Antibody Fv design against a DUF1844 domain-containing protein

A tyrosine on a helix of the target, within reach of both antibody chains, was the most distinctive residue of this site. The target was a DUF1844 domain-containing protein from unclassified Candidatus Omnitrophota, possibly a single domain of it. All structures and binding changes here were computed, and none was observed in an experiment.

Target sequence: MEASFSLFITGLMMEALLSLGELEHPVTHKKESNFQHAKLLIDTLEMLHKKTRNNLSKDEEEALNSVLYDLRMRFVSKVSEGDNK

Starting Fv: VH: DVQLQESGPSLVKPSQTLSLTCSVTGDTKNLYLVSWIRKFPGNRLEYMGYVYDSGGTYYNPSLKSRISITRDTSKNQYYLDLNSVTTEDTATYYCANGLLSYWGQGTLVTVSA VL: DIVLTQSPATLSVTPGNSVSLSCRASQSVGSSLHWYQQKSHESPRLLIKAASKLESGIPSRFSGSGSGTDFTLSINSVETEDFGMYFCQQSGTPNQTFGGGTKLEIK

Predicted complex (target, then binder):
Amino acid sequence: MEASFSLFITGLMMEALLSLGELEHPVTHKKESNFQHAKLLIDTLEMLHKKTRNNLSKDEEEALNSVLYDLRMRFVSKVSEGDNK
Amino acid sequence: DVQLQESGPSLVKPSQTLSLTCSVTGDTKNLYLVSWIRKFPGNRLEYMGYVYDSGGTYYNPSLKSRISITRDTSKNQYYLDLNSVTTEDTATYYCANGLLSYWGQGTLVTVSA
Amino acid sequence: DIVLTQSPATLSVTPGNSVSLSCRASQSVGSSLHWYQQKSHESPRLLIKAASKLESGIPSRFSGSGSGTDFTLSINSVETEDFGMYFCQQSGTPNQTFGGGTKLEIK
Repeated sequence: MEASFSLFITGLMMEALLSLGELEHPVTHKKESNFQHAKLLIDTLEMLHKKTRNNLSKDEEEALNSVLYDLRMRFVSKVSEGDNK
Repeated sequence: DVQLQESGPSLVKPSQTLSLTCSVTGDTKNLYLVSWIRKFPGNRLEYMGYVYDSGGTYYNPSLKSRISITRDTSKNQYYLDLNSVTTEDTATYYCANGLLSYWGQGTLVTVSA
Repeated sequence: DIVLTQSPATLSVTPGNSVSLSCRASQSVGSSLHWYQQKSHESPRLLIKAASKLESGIPSRFSGSGSGTDFTLSINSVETEDFGMYFCQQSGTPNQTFGGGTKLEIK
């Protein structure tokens, strides 16, 4: 297994999903939320997108855009649910 | 509740840039993402793109060379610029939140010589 | 792009009767399919989010079902204020798309 941009982005995405409470933690088997951490991870992915401008393949660019979109939409949905409590 | 309102010119000449402003008021603490959508004559809706609170954007590939979506967080204002317009850009333009649950009233923009 | 095909294009109904509107996606969108009503000269109004979740303030006669590629909006006992256009919208990809709409009109 070689290091790749796609594997790195996937790792950050999974950590963000854990922080959003979308996945059970693989060790504790519990869903826990830390929305401040989730936002930091999403913003980190955005920073990486800016730093890699004009250096991604078309497939890499599309994958990163899809990951950012999915995470941003999940984040907005989750904070809206919490705000209603 | 969040209220969104579009403003800008109602008439734009071909080849010019269409510039619209979305002003947002109300409870904006969870407004992280603003989208632009347009409705063509004939009831066809097209998602144009979004801007996220940290400045990240996504643009519909059909518009990518012509569109810019930006924001000024201090004013709670979000901007749409569409370059090199043609009569085919005539539409009602809406801004909305990220979940598309709050929409502005829409503003009709006619592109005509 | 994910194409959303709505059927029928026009649906005529007598108030009091129930109807179902169809939206079929060209690729799976999971549950990221939403339903809107739009009346003349108004903005779209979200009715159903995530395939089946009723939006706050929307009458319970509206309901949604489906997942993947086949989705249904149901209106139980249509009221006169329900006439207008209905759109489905997918948010499963960054390039979100809308269906062509179903016009609900009085029979």

H: and L: mark the binder's heavy and light chains, and residues without a prefix belong to the target. Numbering is sequential along each chain rather than following an antibody scheme.

In the starting model, CDR-L3 met Tyr69, while CDR-H2 faced Ile42 and the charged residues Lys39, Asp43, Glu46 and Arg72. CDR-H1 lay over Phe75, Val79 and Asp83, and CDR-H3 reached Val76 and Ser77. Each variant was built on the current lead, initially the starting Fv, and compared with it.

Variant 1. H:Asp27 to Asn changed a CDR-H1 residue that sat close to the like charge of Asp83. The predicted verdict was an equivalent binder, and the edit was not kept. H:Asn27 only grazed Asp83. The repulsion it removed may have been minor, perhaps because H:Lys29 already offset that charge with a salt bridge.

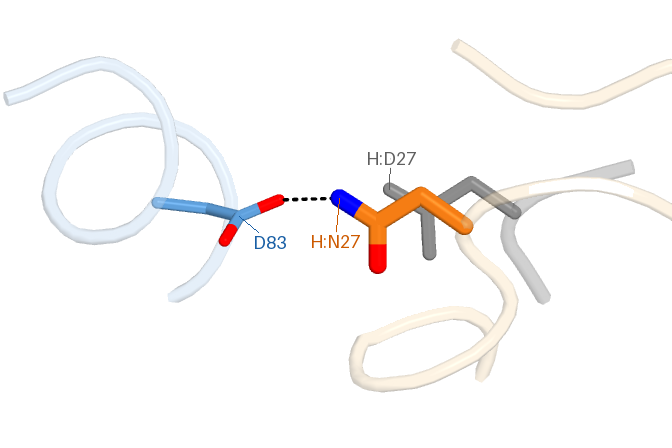
H:Asp27 to Asn beside Asp83, with the old side chain in gray, the new one in orange and the target in blue. The close-ups each come from a single predicted structure, whose polar contacts are dashed; the text follows the consensus of the predictions, so the two can differ.

Variant 2. H:Gly55 to Leu in CDR-H2 was paired with H:Leu99 to Trp in CDR-H3. The glycine had brushed Glu46, and the leucine had rested on Val76 and Ser77. With these edits, the binder was predicted to grip the target worse, and both were dropped. H:Trp99 reached no new partners, and H:Leu55 found no lasting contact. H:Asp53 no longer sat near Asp43, and the H:Gly56 backbone lost its hydrogen bond to Glu46. Replacing a flexible glycine may have distorted CDR-H2, though the tryptophan could also have been responsible.

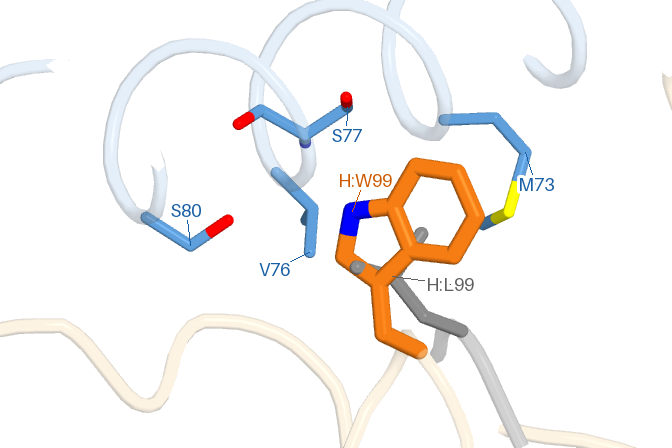
H:Leu99 to Trp, with Met73, Val76, Ser77 and Ser80.

Variant 3. H:Ser54 to Asn in CDR-H2 came with L:Thr93 to Trp in CDR-L3. The serine had hydrogen-bonded to Glu46, while the threonine had hardly met Tyr69. Should both edits be made, the model indicated, recognition would deteriorate, so the lead stood. H:Asn54 lay against Glu46, hydrogen-bonded to Asp43 and made a backbone hydrogen bond with Lys50. L:Trp93 bonded to Tyr69 through its backbone, while H:Gly56 lost its bond to Glu46. These mixed changes did not clearly explain the result.

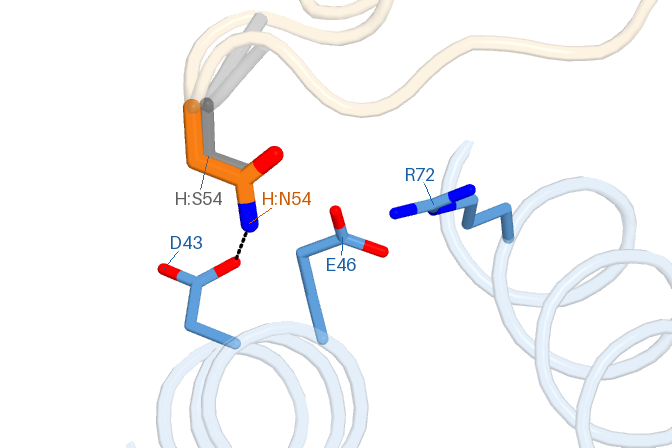
H:Ser54 to Asn, with Asp43, Glu46 and Arg72.

Variant 4. L:Ser91 to Asp and L:Pro94 to Ala both altered CDR-L3. The serine's backbone had hydrogen-bonded to Tyr69, and the proline had leaned on the same residue. Versus the current lead, this variant was predicted to be the stronger binder, and it became the new lead. L:Asp91 and L:Ala94 kept the same interactions, so the contacts offered little explanation. Removing the proline ring may have let the loop settle around Tyr69, but neither edit could be credited alone.

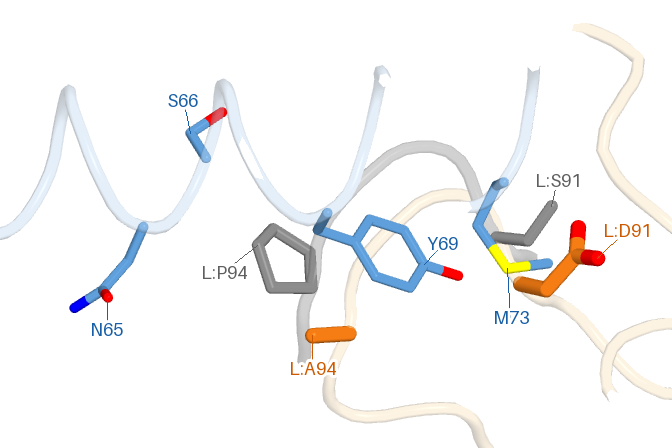
L:Ser91 to Asp and L:Pro94 to Ala, with Asn65, Ser66, Tyr69 and Met73.

Variant 5. L:Thr93 to Tyr and L:Ala94 to Ile enlarged adjacent CDR-L3 residues. In the current lead, the threonine's backbone hydrogen-bonded to Tyr69 and the alanine sat against it. The pair was predicted to impair binding and was discarded. Both interactions survived, and L:Asp91 gained contact with Met73, so no lost contact accounted for the decline. The loop may simply have accommodated the extra bulk poorly.

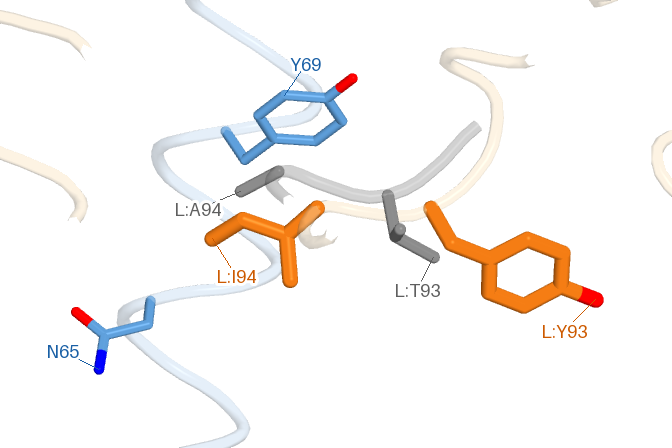
L:Thr93 to Tyr and L:Ala94 to Ile, with Asn65 and Tyr69.

Variant 6. H:Tyr52 to Trp replaced a CDR-H2 ring that lay against Ile42 and Arg72. Against the target, the tryptophan form was computed to perform better than the current lead, and it was carried forward. H:Trp52 kept those partners, extended to Lys39 and Phe75, and hydrogen-bonded to Asp43. H:Asp53 now also rested against Lys39 and was no longer near the like charge of Asp43. The indole probably suited this spot because it could cover more nonpolar surface while offering its NH to an acid.

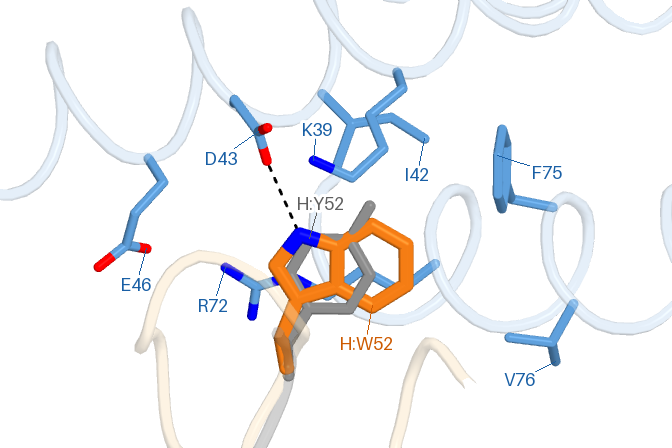
H:Tyr52 to Trp, with Lys39, Ile42, Asp43, Glu46, Arg72, Phe75 and Val76.

Variant 7. H:Tyr32 to Trp in CDR-H1 was combined with H:Leu99 to Arg. The tyrosine had spanned Lys39, Phe75 and Val79, and the leucine had touched Val76. The computed verdict was an equivalent binder, which left the lead unchanged. H:Trp32 held Lys39 and Phe75, but both it and H:Asn30 lost Val79. H:Arg99 lay along Met73 and hydrogen-bonded to its backbone and to Ser77. Gains in one loop may have balanced losses in the other.

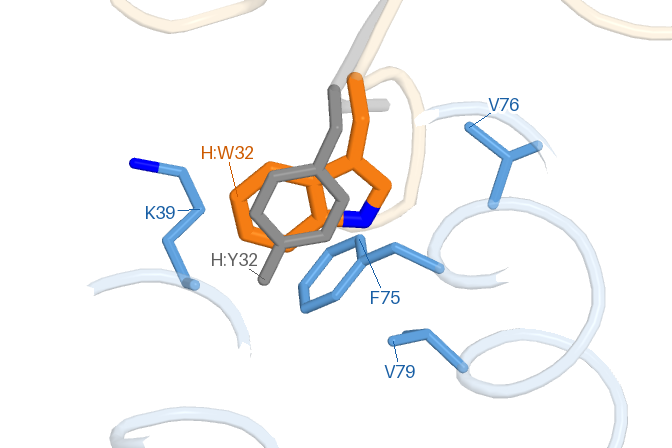
H:Tyr32 to Trp, with Lys39, Phe75, Val76 and Val79.

Variant 8. H:Trp52 to Phe was paired with L:Ala94 to Pro. The tryptophan had covered Lys39, Ile42, Arg72 and Phe75 and bonded to Asp43, and the alanine had touched Tyr69. With these edits, the modelled grip on the target was worse, and neither was adopted. H:Phe52 kept the packing but had no donor for Asp43. L:Pro94 still met Tyr69, and H:Leu33 picked up Val76. The missing hydrogen bond was a plausible cause, as was the restored proline.

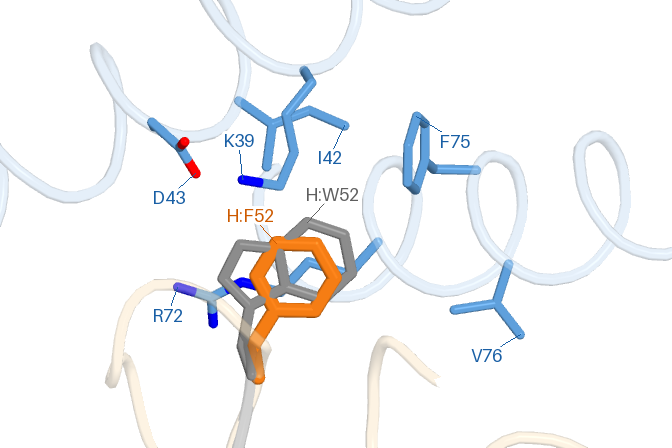
H:Trp52 to Phe, with Lys39, Ile42, Asp43, Arg72, Phe75 and Val76.

Variant 9. H:Asp53 to Trp and H:Ser54 to Tyr put aromatics into CDR-H2. The aspartate had rested against Lys39 in a salt bridge, and the serine by now hydrogen-bonded to Asp43. Were these edits made, recognition was expected to deteriorate sharply, and they were rejected. The model could not place this binder reliably, so its contacts were unknown. Large rings replacing small polar groups probably cost the charge pairing and crowded the loop.

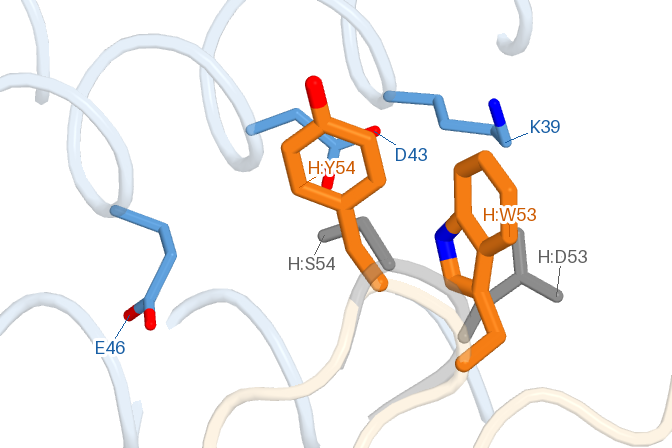
H:Asp53 to Trp and H:Ser54 to Tyr, with Lys39, Asp43 and Glu46.

Variant 10. H:Asn30 to Thr in CDR-H1 came with H:Gly98 to Asp in CDR-H3. The asparagine had touched Val79 and hydrogen-bonded to its backbone, and the glycine had only skimmed Met73. Versus the current lead, this variant was predicted to be the weaker binder and was set aside. H:Thr30 left Val79 and just brushed Asp83, while H:Asp98 and H:Trp52 reached Val76. Variant 7 had lost the same Val79 contacts without a net cost, so placing a charge against nonpolar Val76 may have contributed here.

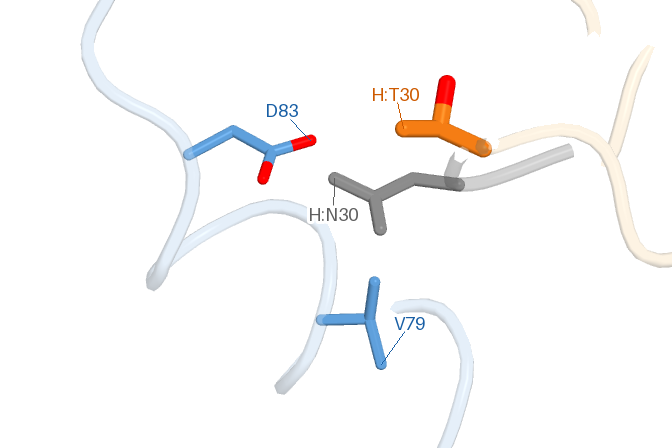
H:Asn30 to Thr, with Val79 and Asp83.

Variant 11. H:Ser54 to Asp exchanged the hydroxyl that bonded to Asp43 for a carboxylate. The edit was predicted to impair binding, so the serine stayed. H:Asp54 formed a salt bridge with Arg72, and H:Trp52 gained Val76, but the new acid also pressed against Asp43 and Glu46. Repulsion and the lost hydrogen bond probably outweighed the new ion pair.

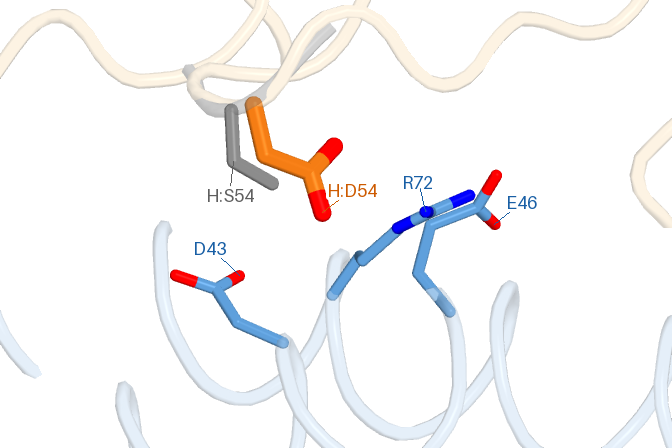
H:Ser54 to Asp, with Asp43, Glu46 and Arg72.

Variant 12. H:Trp52 to Met was combined with H:Leu99 to Asn. The tryptophan had bridged the Lys39 to Asp43 stretch and the helix bearing Arg72 and Phe75, while the leucine had rested on Val76. Against the target, this form was computed to perform far worse than the current lead and was not kept. H:Met52 retained only Arg72, and H:Asn99 scarcely reached Val76 and Ser80. H:Asp53 stopped packing against Lys39 and H:Ser54 lost its bond to Asp43, although H:Leu33 gained Val76. A flexible chain probably could not replace the broad ring, and the polar residue at H:99 may have added to the loss.

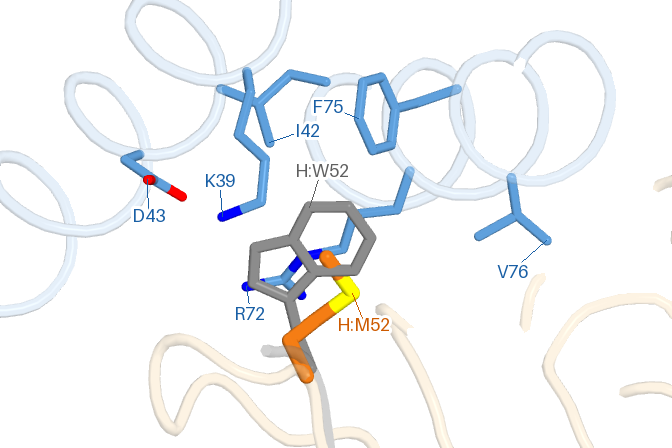
H:Trp52 to Met, with Lys39, Ile42, Asp43, Arg72, Phe75 and Val76.

Variant 13. H:Asp53 to Leu and H:Gly56 to Ser both changed CDR-H2. The aspartate had paired with Lys39, and the glycine had lightly touched Glu46 and Arg72. The predicted verdict was a severely impaired binder, and the lead was retained. H:Leu53 made only slight contact with Lys39. H:Ser56 hydrogen-bonded to Arg72, but H:Tyr50 lost both its bond and its packing there, and H:Trp52 lost Ile42. The missing salt bridge and a shifted loop were both likely contributors.

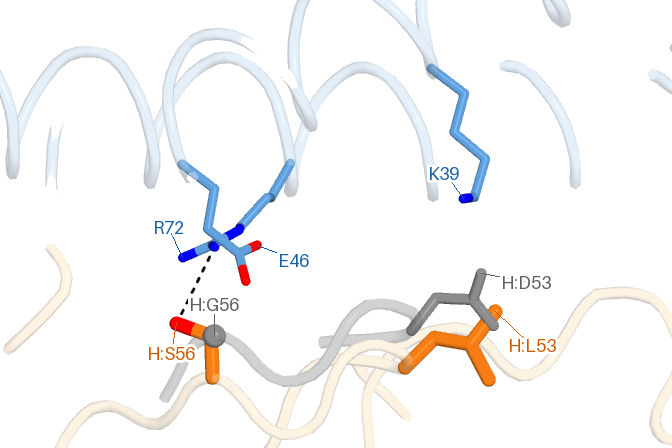
H:Asp53 to Leu and H:Gly56 to Ser, with Lys39, Glu46 and Arg72.

Variant 14. L:Ala94 to Ser added a hydroxyl to the small residue resting on Tyr69. With this edit, the binder was predicted to grip the target about the same, and the alanine remained. L:Ser94 made the same contact, suggesting that a small side chain sufficed whether polar or not.

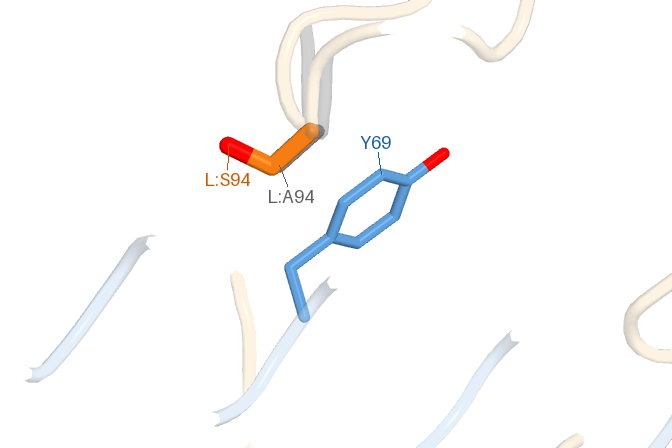
L:Ala94 to Ser beside Tyr69.

Variant 15. H:Tyr32 to Ile removed the ring lying across Lys39, Phe75 and Val79. Should this edit be made, the model indicated, recognition would deteriorate, so it was dropped. H:Ile32 touched Phe75 and Val76 but missed Lys39 and Val79, and H:Asn30 lost its bond to the Val79 backbone. New contacts from H:Leu33 to Val76 and from H:Ser54 to Lys39 did not compensate. The shorter, branched side chain probably lacked the reach of an aromatic ring.

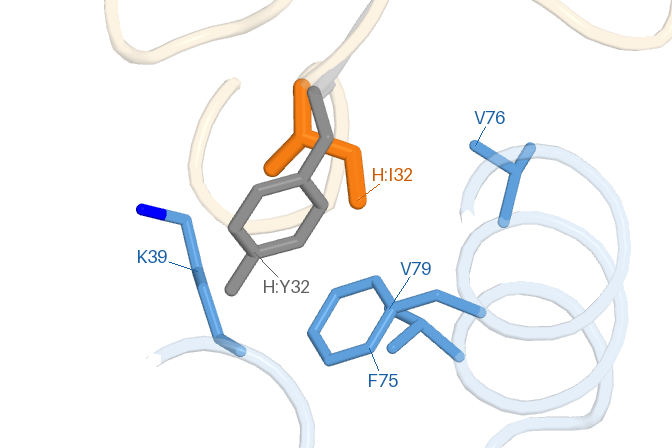
H:Tyr32 to Ile, with Lys39, Phe75, Val76 and Val79.

The best design overall was variant 6, carrying L:Ser91 to Asp, L:Pro94 to Ala and H:Tyr52 to Trp. It was predicted to bind far better than the starting Fv, and its interface was modelled with confidence.

Final Fv: VH: DVQLQESGPSLVKPSQTLSLTCSVTGDTKNLYLVSWIRKFPGNRLEYMGYVWDSGGTYYNPSLKSRISITRDTSKNQYYLDLNSVTTEDTATYYCANGLLSYWGQGTLVTVSA VL: DIVLTQSPATLSVTPGNSVSLSCRASQSVGSSLHWYQQKSHESPRLLIKAASKLESGIPSRFSGSGSGTDFTLSINSVETEDFGMYFCQQDGTANQTFGGGTKLEIK

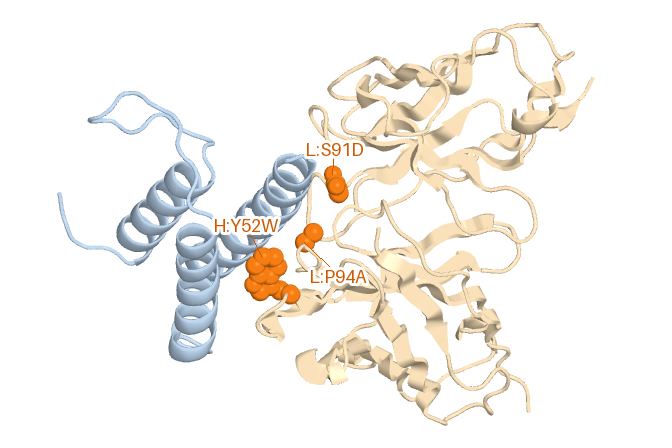
The final complex, with the target in pale blue, the binder in pale orange and the side chains that differ from the start as orange spheres.

For this target, the predictions favored an interface built around CDR-H2. Tryptophan at H:52 had the clearest support, covering Lys39, Ile42, Arg72 and Phe75 while donating a hydrogen bond to Asp43. Beside it, they favored an acid at H:53 for Lys39, a small neutral donor at H:54 for Asp43, and an aromatic at H:32 reaching Lys39 and Phe75. H:Tyr50 on Arg72 and Tyr69, H:Asn30 on Val79, H:Lys29 on Asp83 and H:Leu99 on Val76 supported that core, though none was tested alone. Around Tyr69, the favored CDR-L3 had aspartate at L:91 and alanine or serine at L:94, with hydrogen bonds from the loop backbone and L:Gln96.

The predictions disfavored an acid at H:54 and the loss of the ring at H:32. On the evidence of paired edits only, they also disfavored replacing H:Trp52 or H:Asp53, adding side chains at H:Gly55, H:Gly56 or H:Gly98, and placing bulky residues at L:93 or L:94.